# Designing a minibinder against a Sporosarcina competence protein

The target is a competence protein from Sporosarcina.

Target sequence: MKRKSKKGRRVLHTKEEYIITTETSVIFPYFNSCGMLLSMILEGDQIKIVNSTPTEIIDFNLRRGGSSLKGAVDGANEILGSGSLSPVAISKKHGIYMTPTCSSKLPECTWMAIGHVKQYVENEEKQVTVILNNGSRVDLPISFYRFDTRYLRACKLQYGIETNTDQVMKVREKYTQSYVIKKNGKGLNYSEE

Starting binder sequence: MKRLFEALSAALKGNPILSRTAEEVEIDGRRYVRFDVEFIDLEEALRPIRFKIYRRRIYLPIR

Computed backbone of the complex, before any changes:
């Protein structure tokens, strides 16, 4: 039985751009035979090898959305009130929130998309096995209790962001009814209906 | 050092290495690099997908 994962089709020092989608569940570090750090990505039922590190993939996707890893961590810390190892909101619109297993400064950092988590249990190695919504099972190199903390913090980040969004919408509805200011062009009080 | 990484990859049958640490050691007057690795067995990881992390210590001679 032959299965081939594609390594980069070009020279190994050329970085690849990978776009995180709603199907992206885990981004693993991957050291190739030359000792270079790449990423092995679980996307749906497919495994993809990407010639960029996990942290580079995260930062690229955040920059593509107008932020950066530093900016996303700073924003998460504002909502959560704590420092390093913060989860990040990759795409608030699509509900993509990812949490690291360790410091993103370490090459061994793995990133987990919380939206794919159905269940997680402690395994025989005293680490965590995550059961994904599609039935896949993924060991992560982190203790169960540390993962539980990080997962819940990522859920708290998602809730905080989505709650803030709802509050802004309510304020706009109130101002639209009470204090409407008409402006052509950038009319925040303009309805598409 | 590329040669050592190639030997390490061959010892793991080309399976993806997720983490590694390296330490120079001497055993019976010979020098080695001791690799402690975490890896995934790709043949095991297919159908259904099951990513189990295996740990192994591998000694490679320095030459």
């Amino acid at each position: 039985m032959k299965r081939k994962s594609k390594k980069g089709r070009r020279v190994l020092h050329t970085k690849e751009e990978y776009i995180i989608t709603t199907e992206t569940s885990v981004i693993f570090p991957y050291f190739n035979s030359c000792g270079m750090l790449l990423s092995m990505i679980l996307e749906g039922d497919q495994i993809k090898i990407v010639n960029s590190t996990p942290t580079e993939i995260i930062d690229f996707n955040l920059r593509r959305g107008g932020s950066s890893l530093k900016g996303a961590v700073d924003g998460a810390n504002e909502i959560l009130g704590s420092g390093s190892l913060s989860p990040v909101a990759i795409s608030k619109k699509h509900g993509i929130y990812m949490t690291p297993t360790c410091s993103s400064k370490l090459p061994e950092c793995t990133w987990m998309a919380i939206g794919h988590v159905k269940q997680y249990v402690e395994n025989e190695e005293k680490q965590v096995t995550v059961i994904l919504n599609n039935g896949s099972r993924v060991d992560l190199p982190i203790s169960f209790y540390r993962f539980d903390t990080r997962y819940l913090r990522a859920c708290k980040l998602q809730y905080g962001i989505e709650t803030n969004t709802d509050q802004v919408m309510k304020v706009r509805e109130k101002y639209t009814q009470s204090y409407v200011i008409k402006k052509n062009g950038k009319g925040l009080n303009y309805s598409e209906e | 050092m590329k040669r050592l990484f190639e030997a390490l990859s061959a010892a793991l049958k080309g399976n993806p290495i997720l983490s590694r640490t390296a330490e120079e050691v001497e055993i019976d007057g010979r020098r080695y690099v001791r690799f402690d690795v975490e890896f995934i067995d790709l043949e095991e990881a297919l159908r259904p997908i099951r990513f189990k992390i295996y740990r192994r210590r591998i000694y490679l001679p320095i030459r």

All structures and binding outcomes here are model predictions, so experiments could show something different.

## Leu18Gln and Pro48Glu

The first candidate tries Leu18Gln with Pro48Glu; binding to the target drops, per the model. Binder Leu18, in the first strand, rests against target Phe28, while loop residue Pro48 has no steady partner. The variant has no reliably predicted bound position. A polar amide may suit an aromatic neighbor poorly, but removing proline could also loosen the loop.

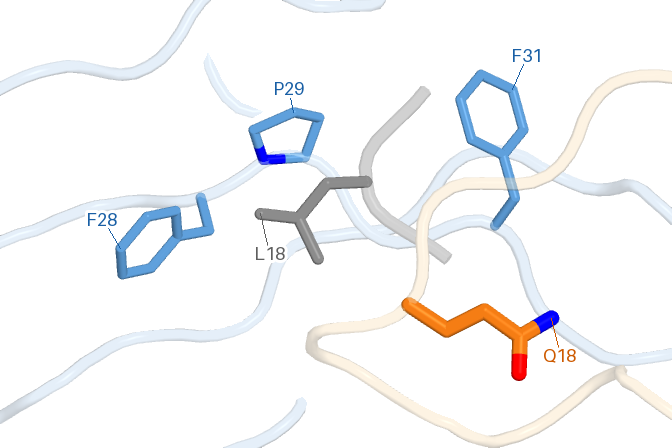
Leu18Gln overlaid on the earlier pose, with the old side chain gray, the new one orange, and target Phe28, Pro29 and Phe31 blue. Dashes in these pictures mark polar contacts in a single prediction; only those that persist from model to model count as bonds in the text.

## Arg20Ile and Glu38Arg

By the model's reckoning, the Arg20Ile, Glu38Arg variant binds more weakly than the running best, still the starting design. Binder Arg20, in the first strand, lies against target Phe31 and Gly35 and hydrogen bonds to the Gly35 backbone. Binder Glu38, in the second strand, only grazes target Pro141. An isoleucine side chain cannot supply that bond, which may matter, but the new complex is too uncertain to read.

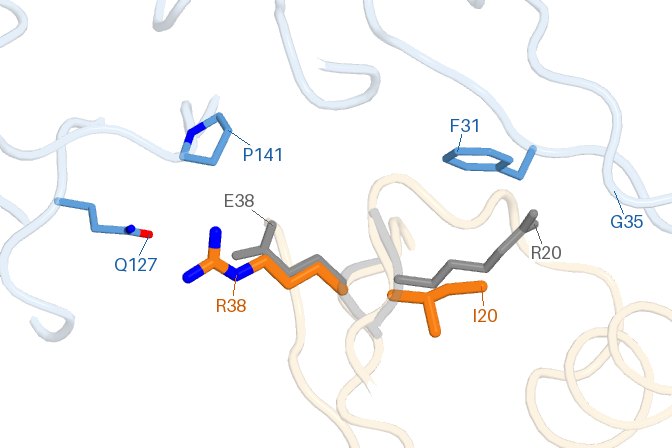
Arg20Ile and Glu38Arg with target Phe31, Gly35, Gln127 and Pro141.

## Arg20Tyr and Arg50Asp

Here the binder is modified through Arg20Tyr and Arg50Asp, and its predicted affinity holds about steady. Tyr20 keeps the contact with target Phe31 but loses Gly35. In the binder's loop, Asp50 still touches target Arg137 but gives up the salt bridge to Asp139. It also removes a positive charge from beside Arg137, so gains and losses may cancel. Neither change is kept.

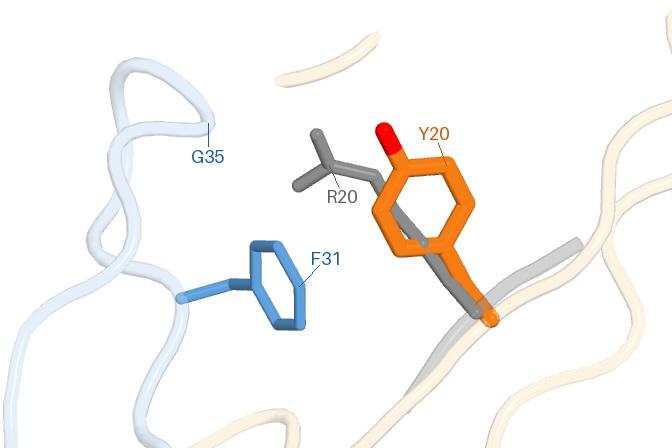
Arg20Tyr beside target Phe31 and Gly35.

## Ile53Ala

This candidate tries Ile53Ala alone; modelled binding drops. Binder loop residue Ile53 nestles against target Asp139, Leu140 and Pro141, and its backbone hydrogen bonds to Asp139. With alanine, the model cannot place the binder dependably. A methyl group is probably too small to cover the surface that isoleucine buries.

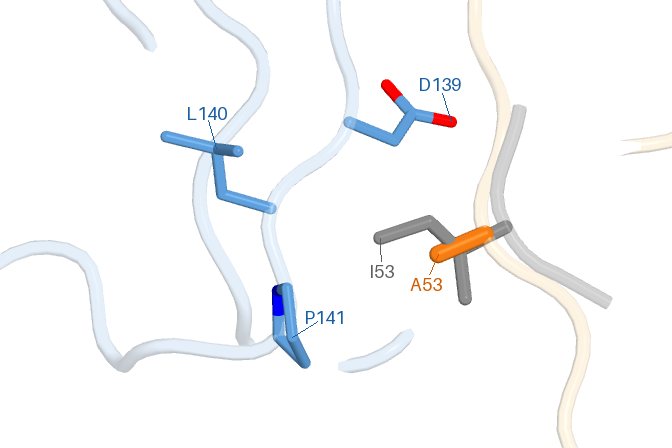
Ile53Ala with target Asp139, Leu140 and Pro141.

## Arg20Ser and Ile53Ser

The model rates the Arg20Ser, Ile53Ser variant a weaker binder than the running best. No trustworthy complex emerges. Small, polar serine seems a poor substitute both for arginine's long reach across target Phe31 and for isoleucine's packing near target Leu140 and Pro141, though the two effects cannot be separated.

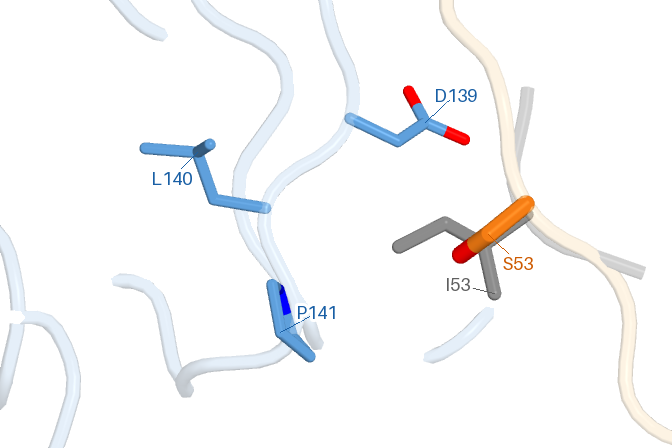
Ile53Ser overlaid on the earlier pose, near target Asp139, Leu140 and Pro141.

## Arg55Gly

With Arg55Gly as the only modification, predicted affinity falls. Binder Arg55, in the third strand, forms a salt bridge with target Glu125 and a hydrogen bond with Gln127. The variant's placement is uncertain. Glycine has no side chain to make these interactions and tends to destabilize strands, and either could account for the loss.

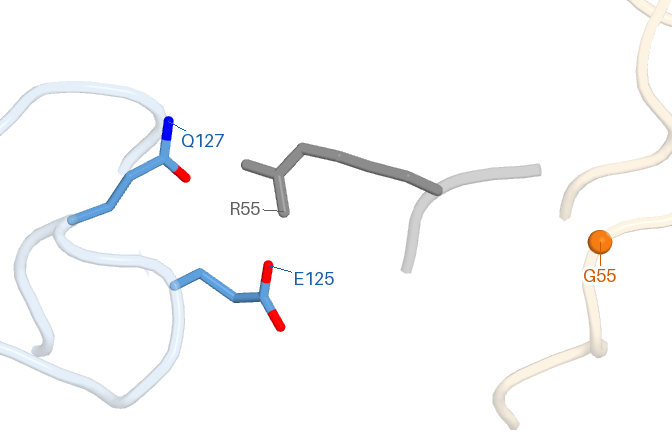
Arg55Gly overlaid on the earlier pose, near target Glu125 and Gln127.

## Glu6Thr and Arg20Leu

Next come Glu6Thr and Arg20Leu; binding drops, per the model. Binder Glu6, in the first helix, bonds to target Ser33 backbone to backbone. Threonine could do that in principle, but it is less comfortable in helices. Leucine, meanwhile, lacks arginine's donor groups for the target Gly35 backbone. Without a convincing pose, both explanations remain guesses.

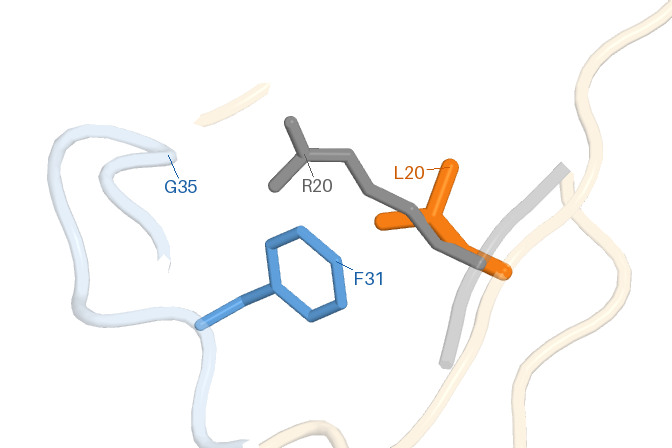
Arg20Leu beside target Phe31 and Gly35.

## Ile17Trp and Glu43Val

By the model's reckoning, Ile17Trp with Glu43Val gives a weaker binder than the running best. Binder loop residue Ile17 leans on target Phe31, and their backbones hydrogen bond. Glu43, in the binder's second helix, has no lasting target contact. The new arrangement is unresolved: tryptophan's bulk might disturb the backbone pairing, or valine might weaken the helix.

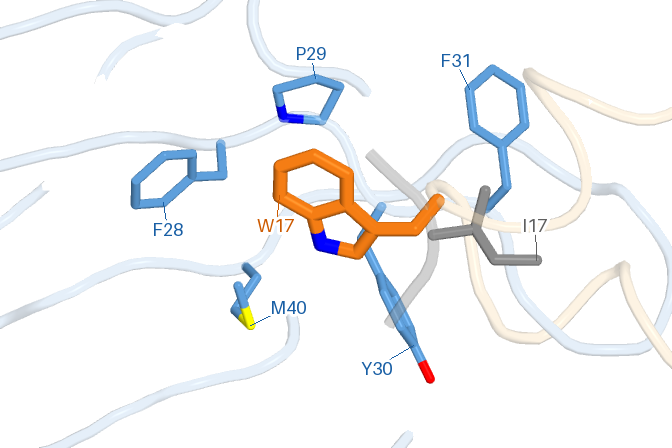
Ile17Trp overlaid on the earlier pose, among target Phe28, Pro29, Tyr30, Phe31 and Met40.

## Ile53Thr

The binder is modified through Ile53Thr, and its computed affinity falls. Threonine keeps isoleucine's branched shape but is shorter and polar, and the model finds no secure fit for this variant. Alongside the alanine and serine candidates, this suggests that the target patch around Leu140 and Pro141 prefers a larger nonpolar side chain.

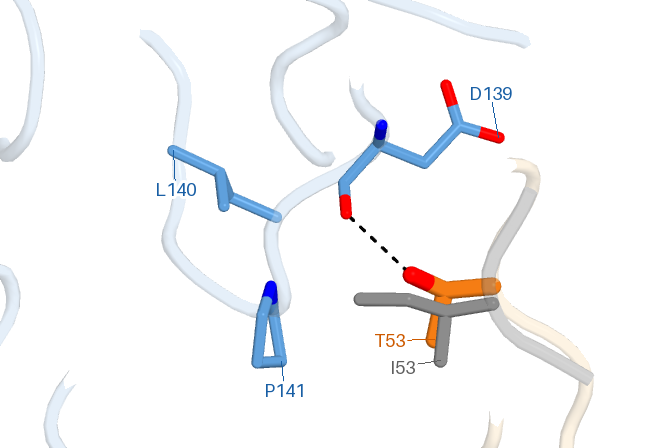
Ile53Thr with target Asp139, Leu140 and Pro141.

## Phe51Leu

This candidate tries Phe51Leu; binding rises sharply, per the model. Binder loop residue Phe51 sits among target Phe28, Met40, Ile47 and Val138, with its backbone bonded to those of Arg137 and Asp139. Leucine keeps the backbone bonds and the packing against Phe28 and Val138. Elsewhere, binder Glu38 replaces Arg55 as the hydrogen bond partner of target Gln127.

Leucine touches less of the target, so the contacts do not readily explain the gain. Perhaps the smaller side chain seats more easily in this particular binder. The variant becomes the running best.

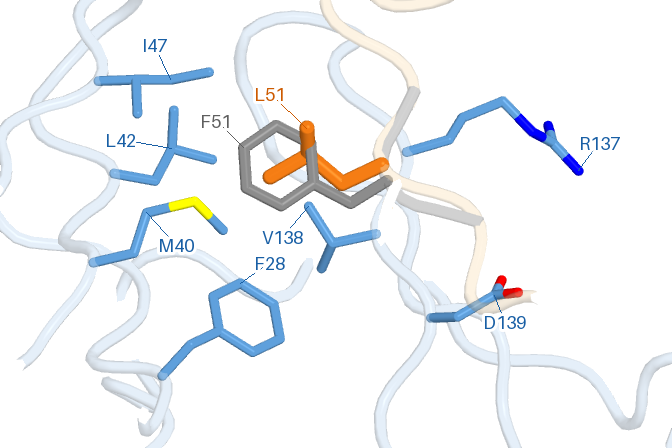
Phe51Leu among target Phe28, Met40, Leu42, Ile47 and Arg137 through Asp139.

## Ile17Tyr and Arg20Tyr

The model judges the Ile17Tyr, Arg20Tyr variant far weaker than the running best. Both original binder residues touch target Phe31, and no credible pose remains after the swap. Tyr20 is tolerated in the earlier pairing with Asp50, so suspicion leans toward Tyr17, or toward crowding when both rings approach Phe31.

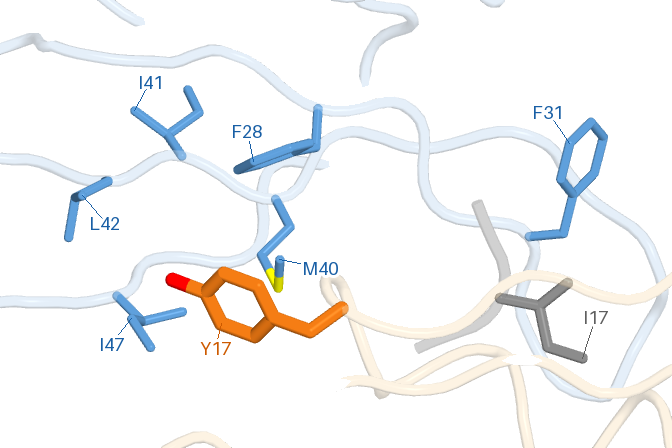
Ile17Tyr overlaid on the earlier pose, with target Phe28, Phe31, Met40, Ile41, Leu42 and Ile47.

## Leu18Val and Leu51Phe

Modified through Leu18Val and Leu51Phe, the binder falls steeply in predicted affinity. Both leucines contact target Phe28 in the running best, but their replacements cannot be placed with confidence. Restoring phenylalanine undoes the earlier helpful change, and the shorter valine may also struggle to reach Phe28.

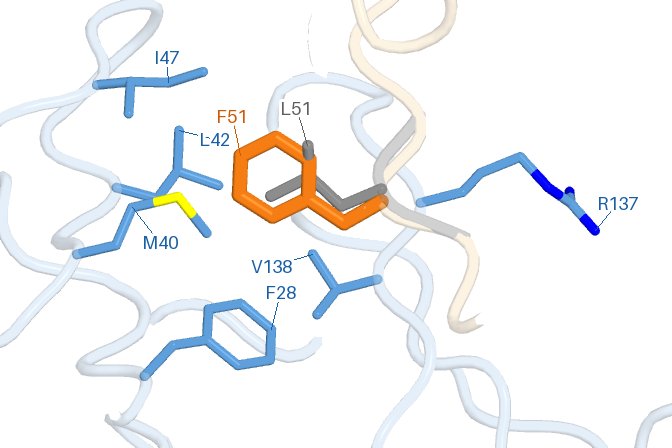
Leu51Phe with target Phe28, Met40, Leu42, Ile47, Arg137 and Val138.

## Glu6Asp and Leu51Phe

Here Glu6Asp is tried with Leu51Phe; modelled binding drops a long way. The bound geometry is unclear, including the fate of the backbone bond from binder position 6 to target Ser33. Losing Leu51 probably contributes, and aspartate, a poorer helix former than glutamate, may add to the cost.

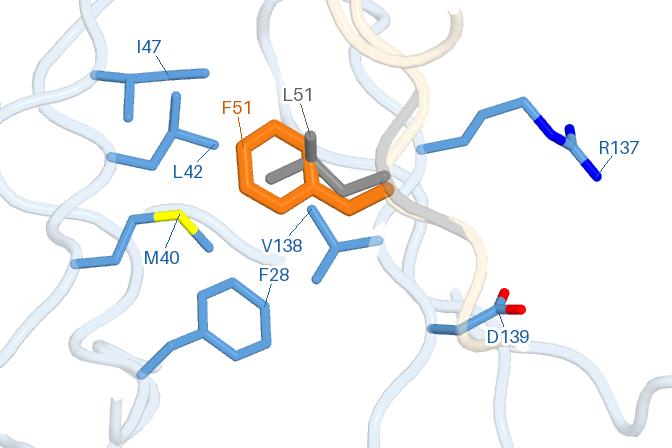
Leu51Phe near target Phe28, Met40, Leu42, Ile47 and Arg137 through Asp139.

## Ile17Met and Arg20Asn

By the model's reckoning, the Ile17Met, Arg20Asn variant is a much weaker binder than the running best. This again alters both of these binder contacts with target Phe31, and again leaves no dependable complex. Methionine is more flexible than isoleucine, and asparagine may be too short to cover Phe31 while reaching the target Gly35 backbone.

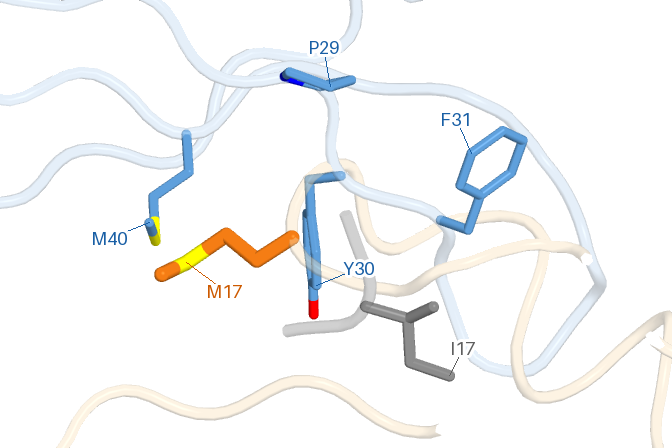
Ile17Met overlaid on the earlier pose, with target Pro29, Tyr30, Phe31 and Met40.

## Leu18Phe and Arg47Gln

The modifications are Leu18Phe and Arg47Gln, and expected affinity falls heavily. In the running best, binder Leu18 meets target Phe28, and binder loop residue Arg47 forms a salt bridge with target Asp45. Neutral glutamine cannot keep that charge pairing, and a ring at position 18 may be too bulky. The model settles on no pose that could distinguish these causes.

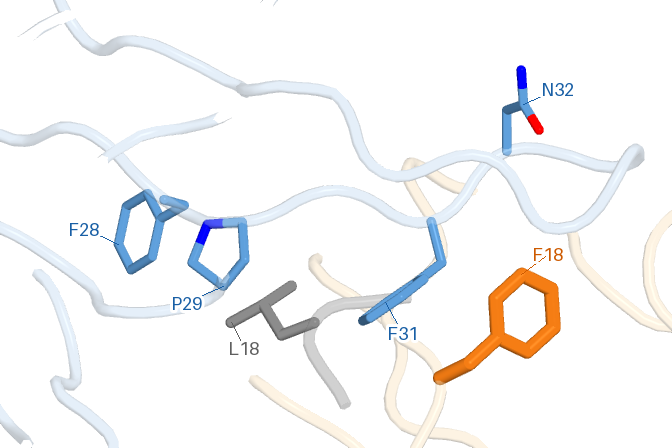
Leu18Phe overlaid on the earlier pose, with target Phe28, Pro29, Phe31 and Asn32.

## Ile17Met and Leu51Phe

This candidate tries Ile17Met with Leu51Phe; binding drops greatly, per the model. Binder Met17 keeps both the packing and the backbone bond with target Phe31. Phe51 retains leucine's contacts and adds target Met40, Leu42 and Ile47, while target Gln127 switches back from binder Glu38 to Arg55.

The contacts offer no obvious cause, although the result mirrors the gain from Phe51Leu alone. Touching more of the target need not mean a better fit.

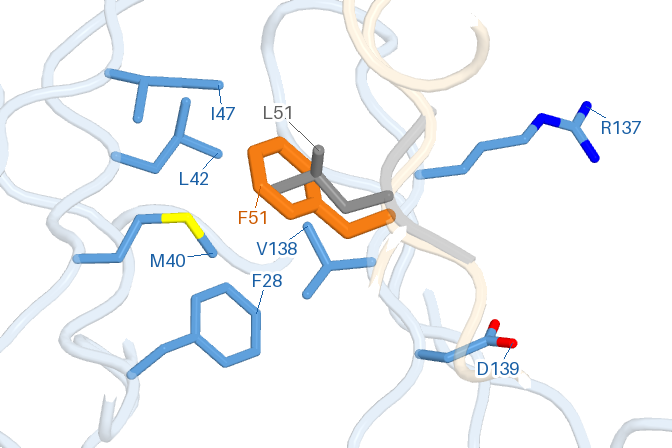
Leu51Phe alongside target Phe28, Met40, Leu42, Ile47 and Arg137 through Asp139.

## Ser9Thr and Ile49Lys

The model rates the Ser9Thr, Ile49Lys variant a stronger binder than the running best. In the binder's first helix, Thr9 touches target Ser33 just as serine does. In the loop, Ile49 lies against target Leu42 and Asp45, whereas Lys49 forms a salt bridge with Asp45 and rests on Ser136, keeping the backbone bond to Arg137.

Nearby, binder Ile40 shifts from target Phe28 to Met40, binder Leu46 reaches target Ile47, and binder Leu51 picks up target Leu42. A positive side chain plausibly suits acidic Asp45 better than a hydrocarbon does, but neither change is tested alone. Both carry forward.

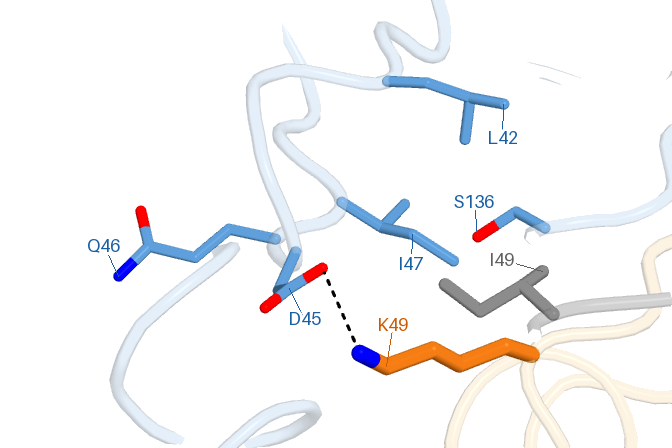
Ile49Lys with target Leu42, Asp45, Gln46, Ile47 and Ser136.

## Leu42Ile and Leu51Phe

The binder is modified through Leu42Ile and Leu51Phe, and its predicted affinity rises. Binder position 42, in the second helix, only brushes target Ile47 before and after. Phe51 adds packing against Ile47 while keeping target Phe28, Leu42 and Val138 and the backbone bonds. Binder Lys49 trades its salt bridge for a hydrogen bond to the target Asp45 backbone, and binder Ile53 loses its backbone bond to target Asp139.

The contacts alone do not explain why phenylalanine fares better this time. Its fit may depend on the surroundings, which now include binder Thr9, Ile42 and Lys49. Both changes are kept.

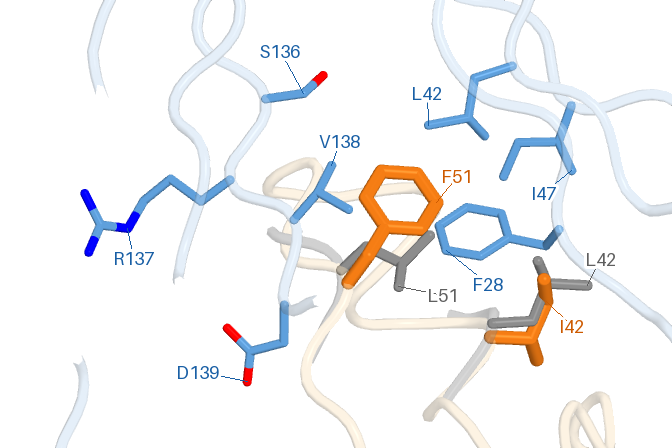
Leu51Phe and Leu42Ile with target Phe28, Leu42, Ile47 and Ser136 through Asp139.

## The resulting design

That last candidate is the best overall and is predicted to bind far better than the start, with a confidently modelled interface. It carries Ser9Thr, Leu42Ile and Ile49Lys, with position 51 back at phenylalanine.

Final binder sequence: MKRLFEALTAALKGNPILSRTAEEVEIDGRRYVRFDVEFIDIEEALRPKRFKIYRRRIYLPIR

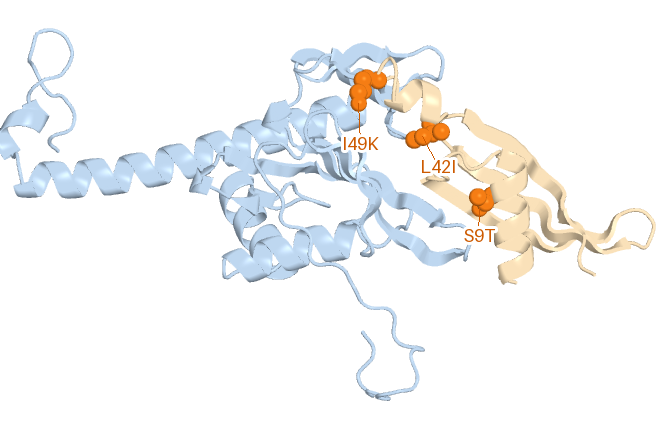
The whole final complex, with the target pale blue, the binder pale orange and side chains that differ from the start as orange spheres.

## What this target wants from a binder

The predictions favor backbone pairing supported by nonpolar packing. Binder positions 49 and 51 pair with the target strand at Arg137 and Asp139, while position 17 pairs with target Phe31. Position 51 places a hydrophobic side chain against target Phe28 and Val138, and the choice between leucine and phenylalanine appears to depend on the rest of the binder.

Around that core, the model favors keeping binder Ile53 against target Leu140 and Pro141, and binder Arg55 near target Gln127. Single changes support both. Evidence from paired changes is less direct, but points to binder Ile17 and Arg20 on target Phe31, binder Leu18 on target Phe28, and binder Lys49 beside target Asp45. The binder's first helix, through Phe5, Glu6 and Thr9, covers target Ser33 to Gly35.

The predictions argue against small or polar residues at binder position 53 and glycine at 55. More tentatively, they discourage large aromatics at 17 or 18, shorter or polar replacements for Leu18, poor helix formers at 6, and aliphatic or short polar side chains at 20.